# A nanobody against an actinomycete glyoxalase

The target was a glyoxalase from Actinomycetes, or possibly one domain of it. Its site combined β-strands, bearing residues such as phenylalanine and methionine, with several loops and the segments near both ends of the chain. The binder was a 114-residue nanobody, whose three binding loops are called CDR1, CDR2 and CDR3.

Target sequence: MSDGITMLFVETHNWGKTAKFLQRVGFSLDFETDHNSGQLSNGDGAPVFVAEVPESQEPRMGVVVAVPDESVDAELDVVTPFEDTHYGTREMTVRDPDGRTWILRAPK

Starting nanobody sequence: QVQLQESGGGLVQAGGSLRLSCAASGSDLSSHNMGWYRQAPGKQREFVAISFGDKGYYAGSVKGRFTISRDNAKNTVYLQMNSLEPEDTAVYYCNVWYRGTRYWGQGTQVTVSA

Folding the sequences together gives this model.
């Protein structure tokens, strides 16, 4: 079915300030993309992917769920259908019943 | 349960090259992000490279010299290390985050002599 939560995601209006905040909290920077995004991690804990979003978009945070393929339940409230991301994955964004954003990541 | 086995370490002169391999068993990891960390004596473990989706990402200190790749048919990830320097001396560990757990290999020693 799913491989469960594979990482956390954090949206931000300022990649540099958010990455510094996470490092002060105890995360280490693993890598940075050329799109103001990157991964931070903390030992054996779940990794965190941070990405800059436009000022017009409220920055969110949540979870990335690994799914086996792009065949998902038609009843899901789709915000963005599966698409290629700049960091090399296939991801879909859905909304839960309380309006929270979840990312579903399929193999590429 | 996942098991990771590193190989390919050794002693090499500065400027030389090595290729590390990490063979995974216990599960098909072709859809998971596999990576490399390293730890020098007396230092904290640090990120080296990751196969993330269909891309490779690298720590700044190795960018341009190291290349990560994978062979999904063999459930194996590789780290090609070129232009090695003494500062690259460390035990190199392969890892993957799979179903809520981060798995590590036992490590392979890389020693770069001046």
């Amino acid at each position: 079915m799913s491989d469960g939560i594979t990482m956390l995601f954090v949206e931000t209006h300022n990649w540099g300030k958010t990455a510094k905040f996470l490092q002060r909290v105890g995360f280490s920077l693993d890598f940075e993309t050329d799109h103001n995004s990157g991964q931070l991690s903390n030992g054996d804990g779940a990794p965190v992917f941070v990405a800059e979003v436009p000022e017009s978009q409220e920055p969110r945070m949540g979870v990335v769920v690994a799914v086996p393929d792009e065949s998902v339940d038609a009843e899901l409230d789709v915000v963005t259908p599966f698409e290629d991301t700049h960091y090399g994955t296939r991801e879909m964004t859905v909304r839960d019943p309380d309006g929270r954003t979840w990312i579903l990541r399929a193999p590429k | 349960q996942v098991q990771l086995q590193e190989s390919g370490g050794g002693l090499v002169q500065a400027g030389g090259s090595l290729r590390l391999s990490c063979a995974a068993s216990g599960s098909d990891l072709s859809s998971h992000n596999m990576g490399w960390y390293r730890q020098a004596p007396g230092k904290q473990r640090e990120f080296v490279a990751i196969s993330f989706g269909d891309k490779g990402y690298y720590a700044g200190s190795v960018k341009g010299r190291f290349t990560i790749s994978r062979d999904n048919a063999k459930n194996t990830v590789y780290l090609q290390m070129n232009s090695l320097e003494p500062e690259d001396t460390a035990v190199y560990y392969c890892n993957v985050w799979y179903r809520g757990t981060r798995y590590w290999g036992q490590g392979t020693q890389v020693t770069v002599s001046a």

Nothing was measured in the laboratory; all structures and outcomes were computed. Residues are numbered sequentially along each chain rather than by an antibody scheme, and they belong to the binder unless identified as the target's. Each trial modified the running best, initially the starting nanobody, and was compared with it.

## CDR3 and CDR2 at the target's loops and strands

Trial 1 introduced R99Q in CDR3, which was predicted to leave binding about the same. The arginine had formed a salt bridge with target D3, near the N-terminus. Glutamine still rested against D3 but could not pair with its charge, so this salt bridge seemed dispensable. The starting design remained the running best.

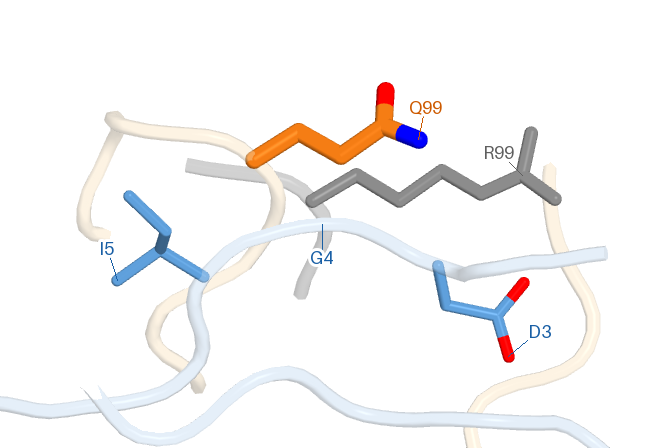
R99Q beside target D3, G4 and I5, with the old side chain in gray, the new one in orange and the target's residues in blue. These views use one predicted model apiece and draw its polar contacts as dashes; some don't hold up in repeat predictions, and the text doesn't count them.

Trial 2 combined F52M in CDR2 with Y98R in CDR3, and in the model the pair improved binding. Methionine kept the phenylalanine's contacts with target F31, F49 and Y87 but gave up those with M7 and T89. Y98 had only grazed target D3, whereas arginine formed a salt bridge with it. In CDR1, S31 gained contact with target A66 and a hydrogen bond to the V67 backbone, while H32 bonded to target T6. This trial could not divide the credit, and both changes entered the running best.

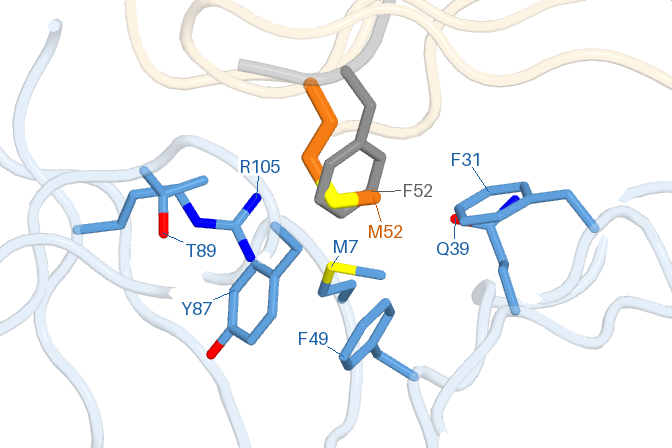
F52M among target M7, F31, F49, Y87 and T89.

Trial 3 set D54Y, in CDR2, against the running best, and predicted binding was weaker. Tyrosine preserved the backbone hydrogen bond to target G88 and lay against G88 and K108, but the aspartate's salt bridge to K108 was gone. Added surface apparently could not replace a complementary charge, and D54 was retained.

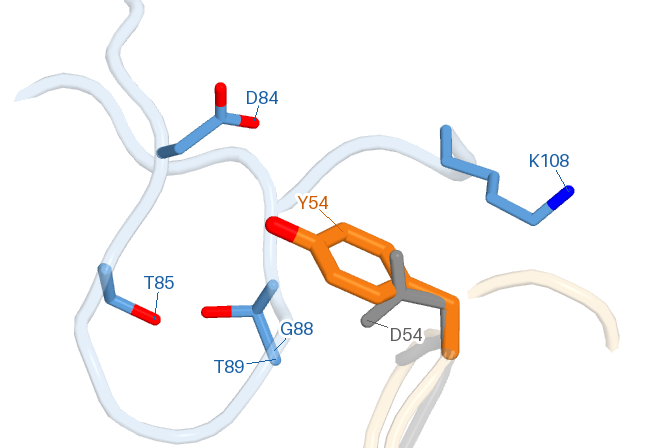
D54Y near target G88, T89 and K108.

In trial 4, W97L in CDR3 probably left the binder holding the target far less tightly, according to the model. Tryptophan had spread across target I5, T6, G45, A46 and P47 and formed hydrogen bonds to the backbone of D44 and G45. Leucine, smaller and with no side-chain donor, reached only T6 and A46. H32 also lost its bonds to target D3 and T6, suggesting that the large ring supported neighbouring contacts. The change was dropped.

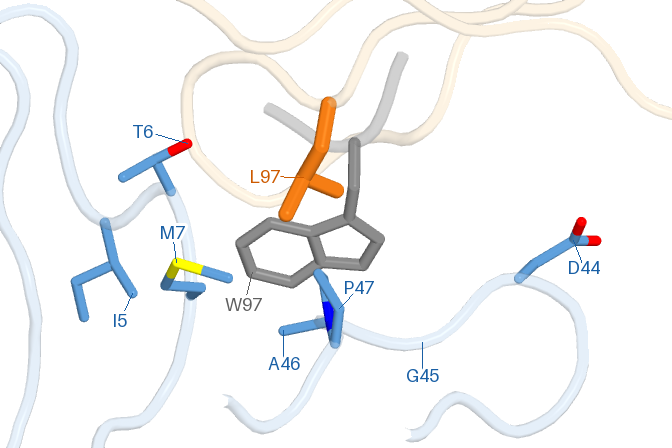
W97L between target I5 and T6 and the D44–P47 loop.

## CDR1 and the flanks of the site

For trial 5, the computed effect of S31A in CDR1 was an increase in binding. Serine had touched target A66 and P107 and bonded to the V67 backbone. Alanine gave up that bond but fitted against A66, A106 and P107, while S27 gained a hydrogen bond to target D3. A methyl group plausibly suited this small nonpolar patch better than a hydroxyl did. S31A joined the running best.

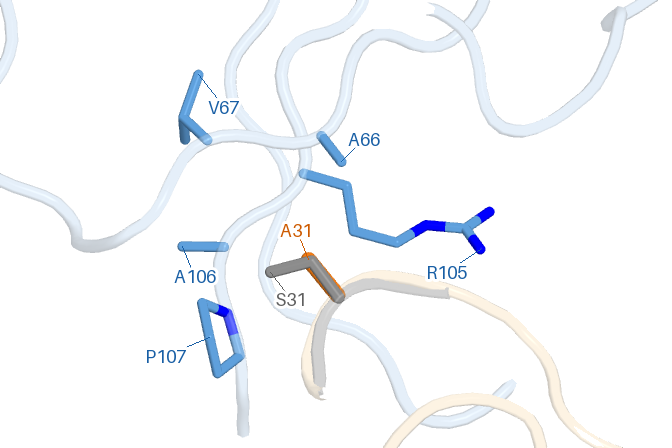
S31A near target A66, V67, A106 and P107.

Trial 6 introduced S30D in CDR1 with R98E in CDR3, and the pair was predicted to lower binding sharply. Aspartate touched target P107 just as serine had. Glutamate, however, replaced the salt bridge to target D3 with a like charge at close range, and W97 lost its bonds to the target's D44 and G45 backbone. Repulsion was a likely cause, although S30D may have contributed. Neither change was kept.

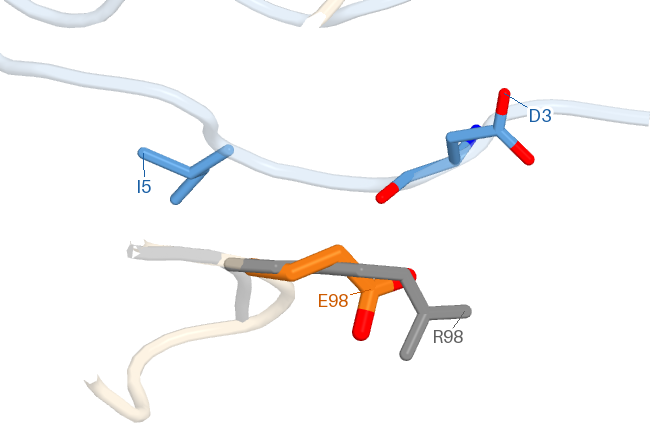
R98E beside target D3 and I5.

In trial 7, Y58M in CDR2 appeared to leave the modelled binder no better or worse at binding. Tyrosine had only brushed target D30 and F31, and methionine only brushed F31. The bond from S27 to target D3 disappeared without evident cost. Position 58 seemed too peripheral to matter much, and Y58 stayed.

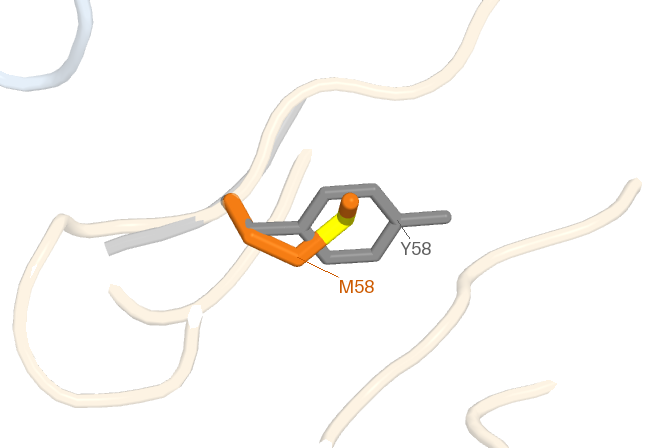
Y58M, with no target residue close enough to be drawn.

Trial 8 compared R98Y, a return to the original CDR3 residue, with the running best, and predicted binding was much weaker. Tyrosine lay against target D3 but offered no salt bridge. H32 lost its hydrogen bonds to target D3 and T6, and new contacts elsewhere did not compensate. This single change showed the value of R98 in the model and suggested that it had contributed to the gain in trial 2. Arginine was retained.

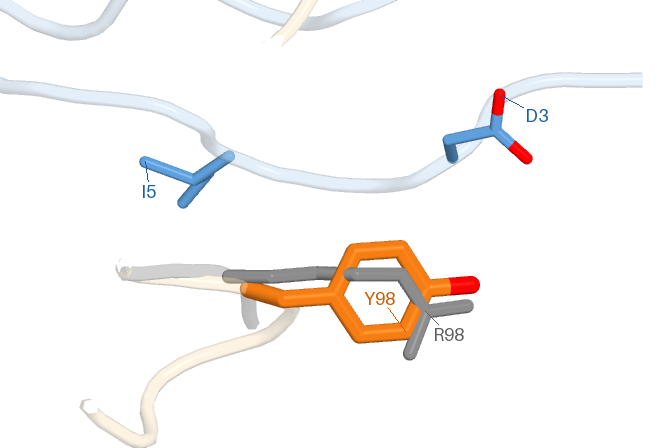
R98Y beside target D3 and I5.

## CDR2 and the polar contacts around it

In trial 9, I50A in CDR2 probably made the binder hold more tightly, as judged by the model. Isoleucine had pressed against target F31, which alanine scarcely reached, and M52 also lost contact with that ring. Meanwhile, N33 gained a hydrogen bond to target Q39, and Y57 gained one to the backbone of target Y87. Removing bulk may have let the surrounding residues settle into better positions. I50A was carried into the running best.

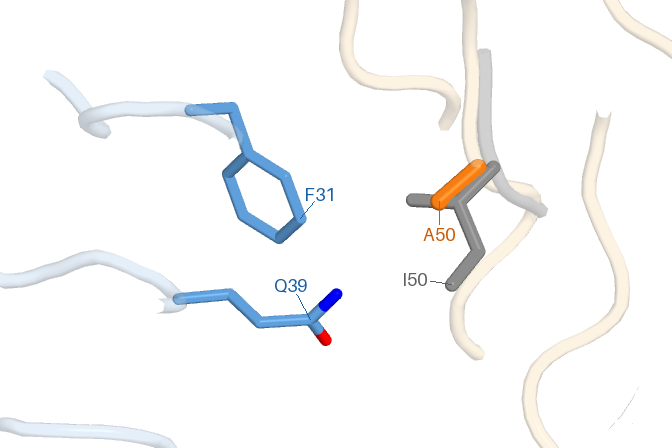
I50A near target F31 and Q39.

For trial 10, the computed effect of G53N in CDR2 was a large decrease in binding. Glycine had made only slight contact with target G88 and T89. Asparagine pressed against T89 and K108, but Y57 lost its bond to the target's Y87 backbone. The added side chain may have displaced the loop, or the backbone may have needed a conformation most accessible to glycine. G53 stayed.

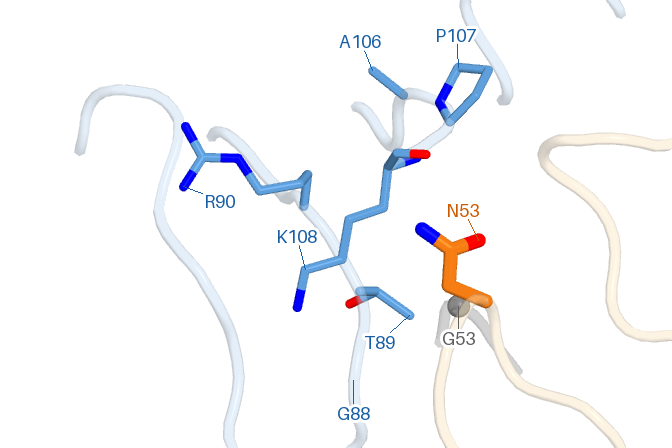
G53N near target G88, T89 and K108.

Trial 11 introduced R99P in CDR3, which was predicted to lower binding. By this stage, R99 had a salt bridge to target D3, a hydrogen bond to the D3 backbone and a backbone-to-backbone bond with target I5. Proline merely rested against I5. Since glutamine had been tolerated earlier, the loss probably owed more to proline's rigid ring and missing backbone NH than to the missing charge. The change was dropped.

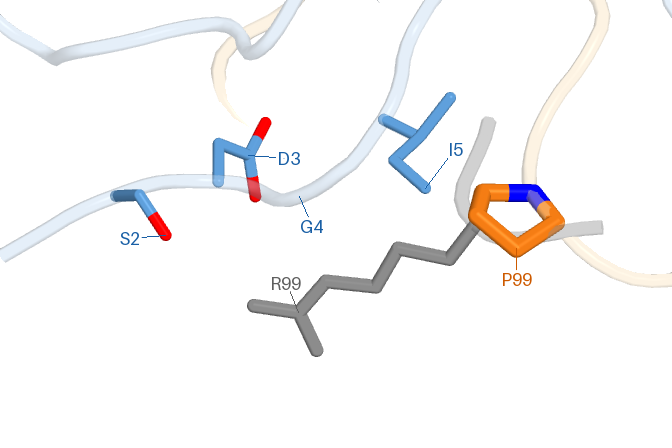
R99P beside the target's S2–I5 segment.

Trial 12 paired N33D in CDR1 with D54T in CDR2, and the modelled binder appeared much worse at binding. N33 had formed hydrogen bonds to target Q39 and R105; aspartate made a salt bridge with R105 but lost Q39. Threonine kept the backbone bond to target G88 and added another bond to that backbone, yet lost the K108 salt bridge, as tyrosine had. Y57 also lost its bond to target Y87. Either change could have been responsible, and neither was kept.

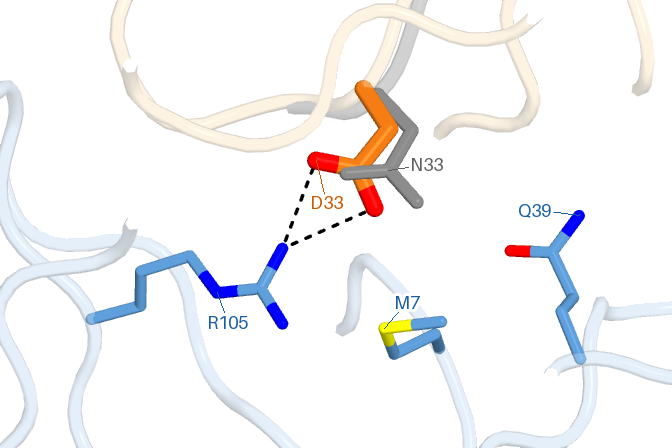
N33D near target M7, Q39 and R105.

## CDR3 along the target's D44 loop

Trial 13 set W97L against the running best, which now included A31 and A50, and predicted binding was far weaker. Leucine touched target T6, A46 and P47, and its backbone bonded to T6. It nevertheless lacked tryptophan's contacts with I5 and G45 and its bonds to the D44 and G45 backbone. H32 again lost its bond to target T6. The need for tryptophan thus appeared in both backgrounds, and W97 stayed.

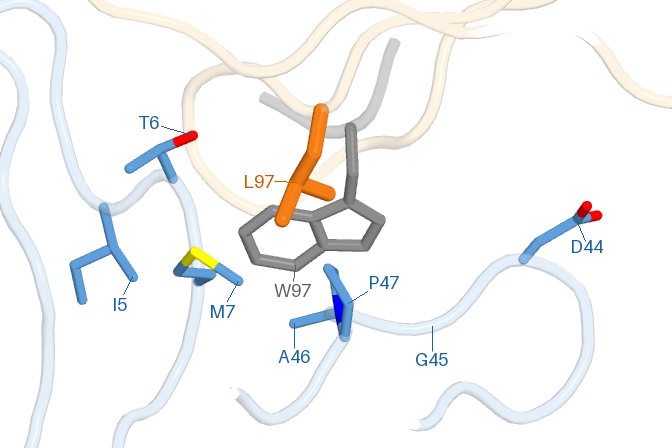
W97L near target T6, G45, A46 and P47.

In trial 14, A50L in CDR2 together with R102V in CDR3 probably loosened the modelled complex greatly. Leucine restored contact with target F31, while N33 lost its bond to target Q39, the reverse of trial 9. Framework Y37 also lost its bond to target S41. R102 had lain along target D44 and bonded to the backbone of G43 and G45, whereas the short, nonpolar valine only skimmed that loop. Crowding and lost hydrogen bonds were both plausible causes, and the pair was dropped.

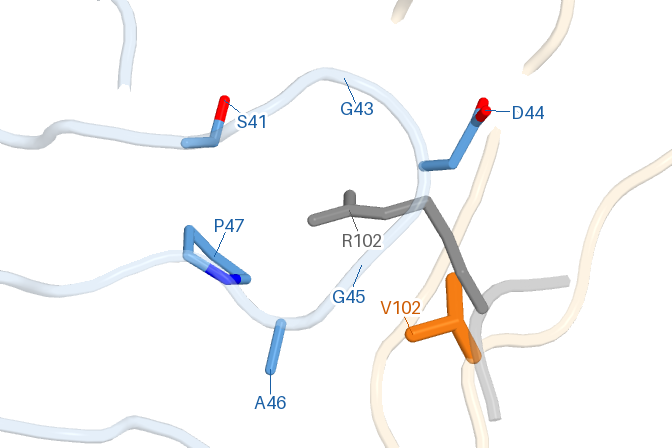
R102V beside the target's G43–P47 loop.

## CDR2 and CDR1 at the aromatic patch and its surroundings

For trial 15, the computed effect of M52Y in CDR2 was little or no change in binding. Tyrosine kept methionine's contacts with target M7, F49, Y87 and T89, added F31 and formed a hydrogen bond to Q39. However, N33 lost its own bond to Q39, and Y57 lost its bond to the target's Y87 backbone. The gains and losses seemed to cancel, and M52 remained.

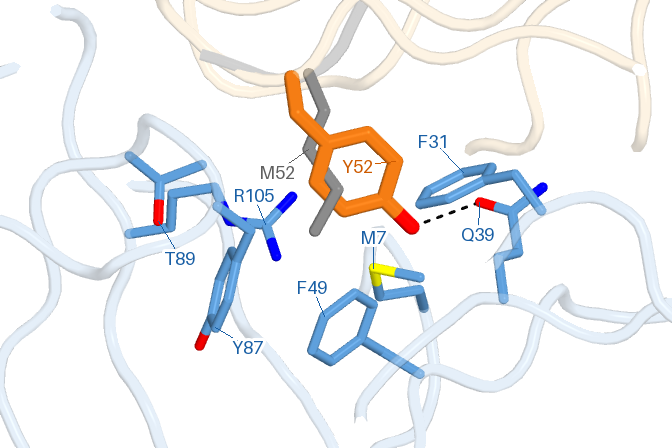
M52Y among target M7, F31, Q39, F49 and Y87.

Trial 16 introduced A31E in CDR1 with Y57M in CDR2, a combination predicted to lower binding substantially. Glutamate touched only target P107, giving up alanine's fit against A66 and A106. Methionine kept contact with target F31 and Y87 but lost T33 and the hydrogen bond to the Y87 backbone. H32 also came away from target T6. Both positions lost contacts, so neither could be singled out, and both changes were discarded.

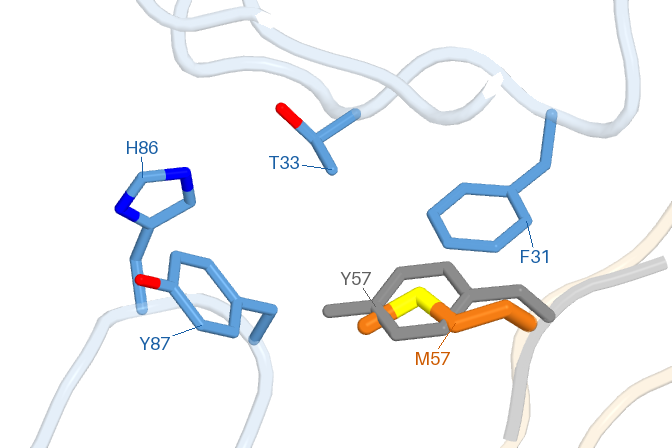
Y57M near target F31, T33 and Y87.

In trial 17, S30L in CDR1 appeared to make the modelled binder worse at binding. Both serine and leucine touched only target P107, so their direct contacts did not explain the result. Nearby, H32 lost its bond to target T6 and its contact with A66, suggesting that the larger side chain had shifted the loop. S30 was retained.

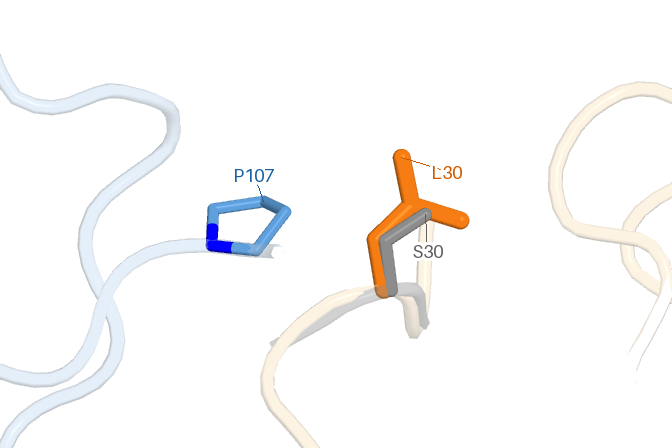
S30L beside target P107.

Trial 18 compared N33H, in CDR1, with the running best, and predicted binding was far weaker. Histidine kept a hydrogen bond to target Q39 and lay against Q39 and P47, but lost the bond to R105. W97 also lost its bond to the target's G45 backbone. Aspartate had reached R105 without Q39, so asparagine's compact amide seemed particularly suited to linking them. N33 stayed.

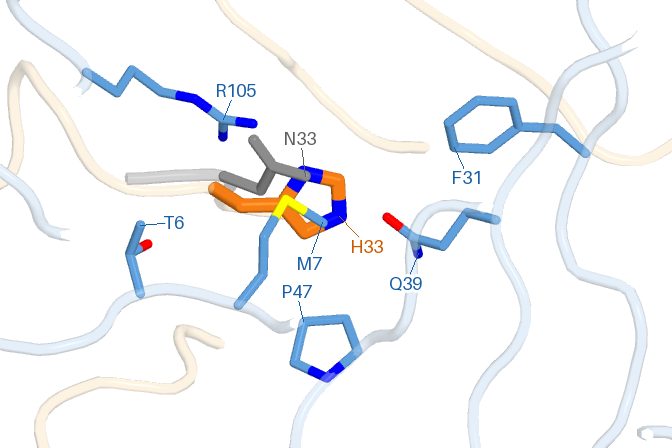
N33H near target Q39, P47 and R105.

## The whole interface

The best design overall came from trial 9 and carried S31A, I50A, F52M and Y98R. It was predicted to bind far better than the starting nanobody, and its interface was modelled with confidence.

Final nanobody sequence: QVQLQESGGGLVQAGGSLRLSCAASGSDLSAHNMGWYRQAPGKQREFVAASMGDKGYYAGSVKGRFTISRDNAKNTVYLQMNSLEPEDTAVYYCNVWRRGTRYWGQGTQVTVSA

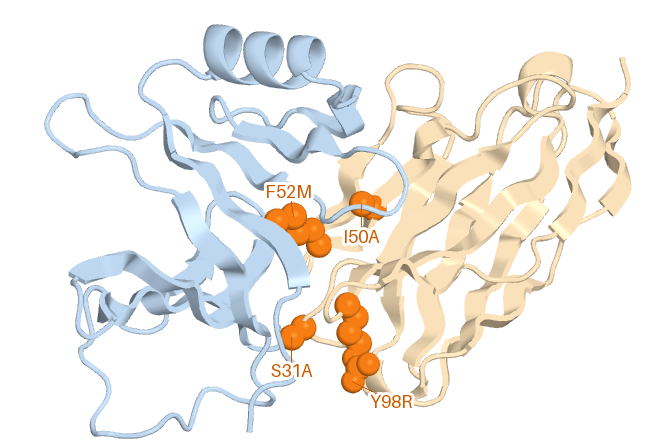
The whole final complex, with the target in pale blue, the binder in pale orange and the side chains that differ from the start as orange spheres.

The predictions favored a large ring with a hydrogen-bond donor at position 97, where tryptophan spanned the target's I5–T6 segment and D44–P47 loop. They also favored complementary charges at both ends of the target chain, with R98 facing D3 and D54 facing K108. A compact amide at position 33 linked target Q39 and R105. Y57 and R102 bonded to the target's backbone and appeared worth keeping, although each was replaced only alongside another change.

Elsewhere, the predictions favored small residues: alanine at 31 against target A66, A106 and P107, alanine at 50 near target F31, glycine at 53 and serine at 30. Position 52 accepted methionine or tyrosine against the target's hydrophobic patch, position 58 tolerated methionine, and position 99 tolerated glutamine in the starting design.

The predictions argued against leucine at 97, proline at 99, histidine at 33, loss of charge at 54 or 98, and added bulk at 30, 50 or 53. In the model, extra contact at one position was of little use when it cost neighbouring residues their hydrogen bonds to the target.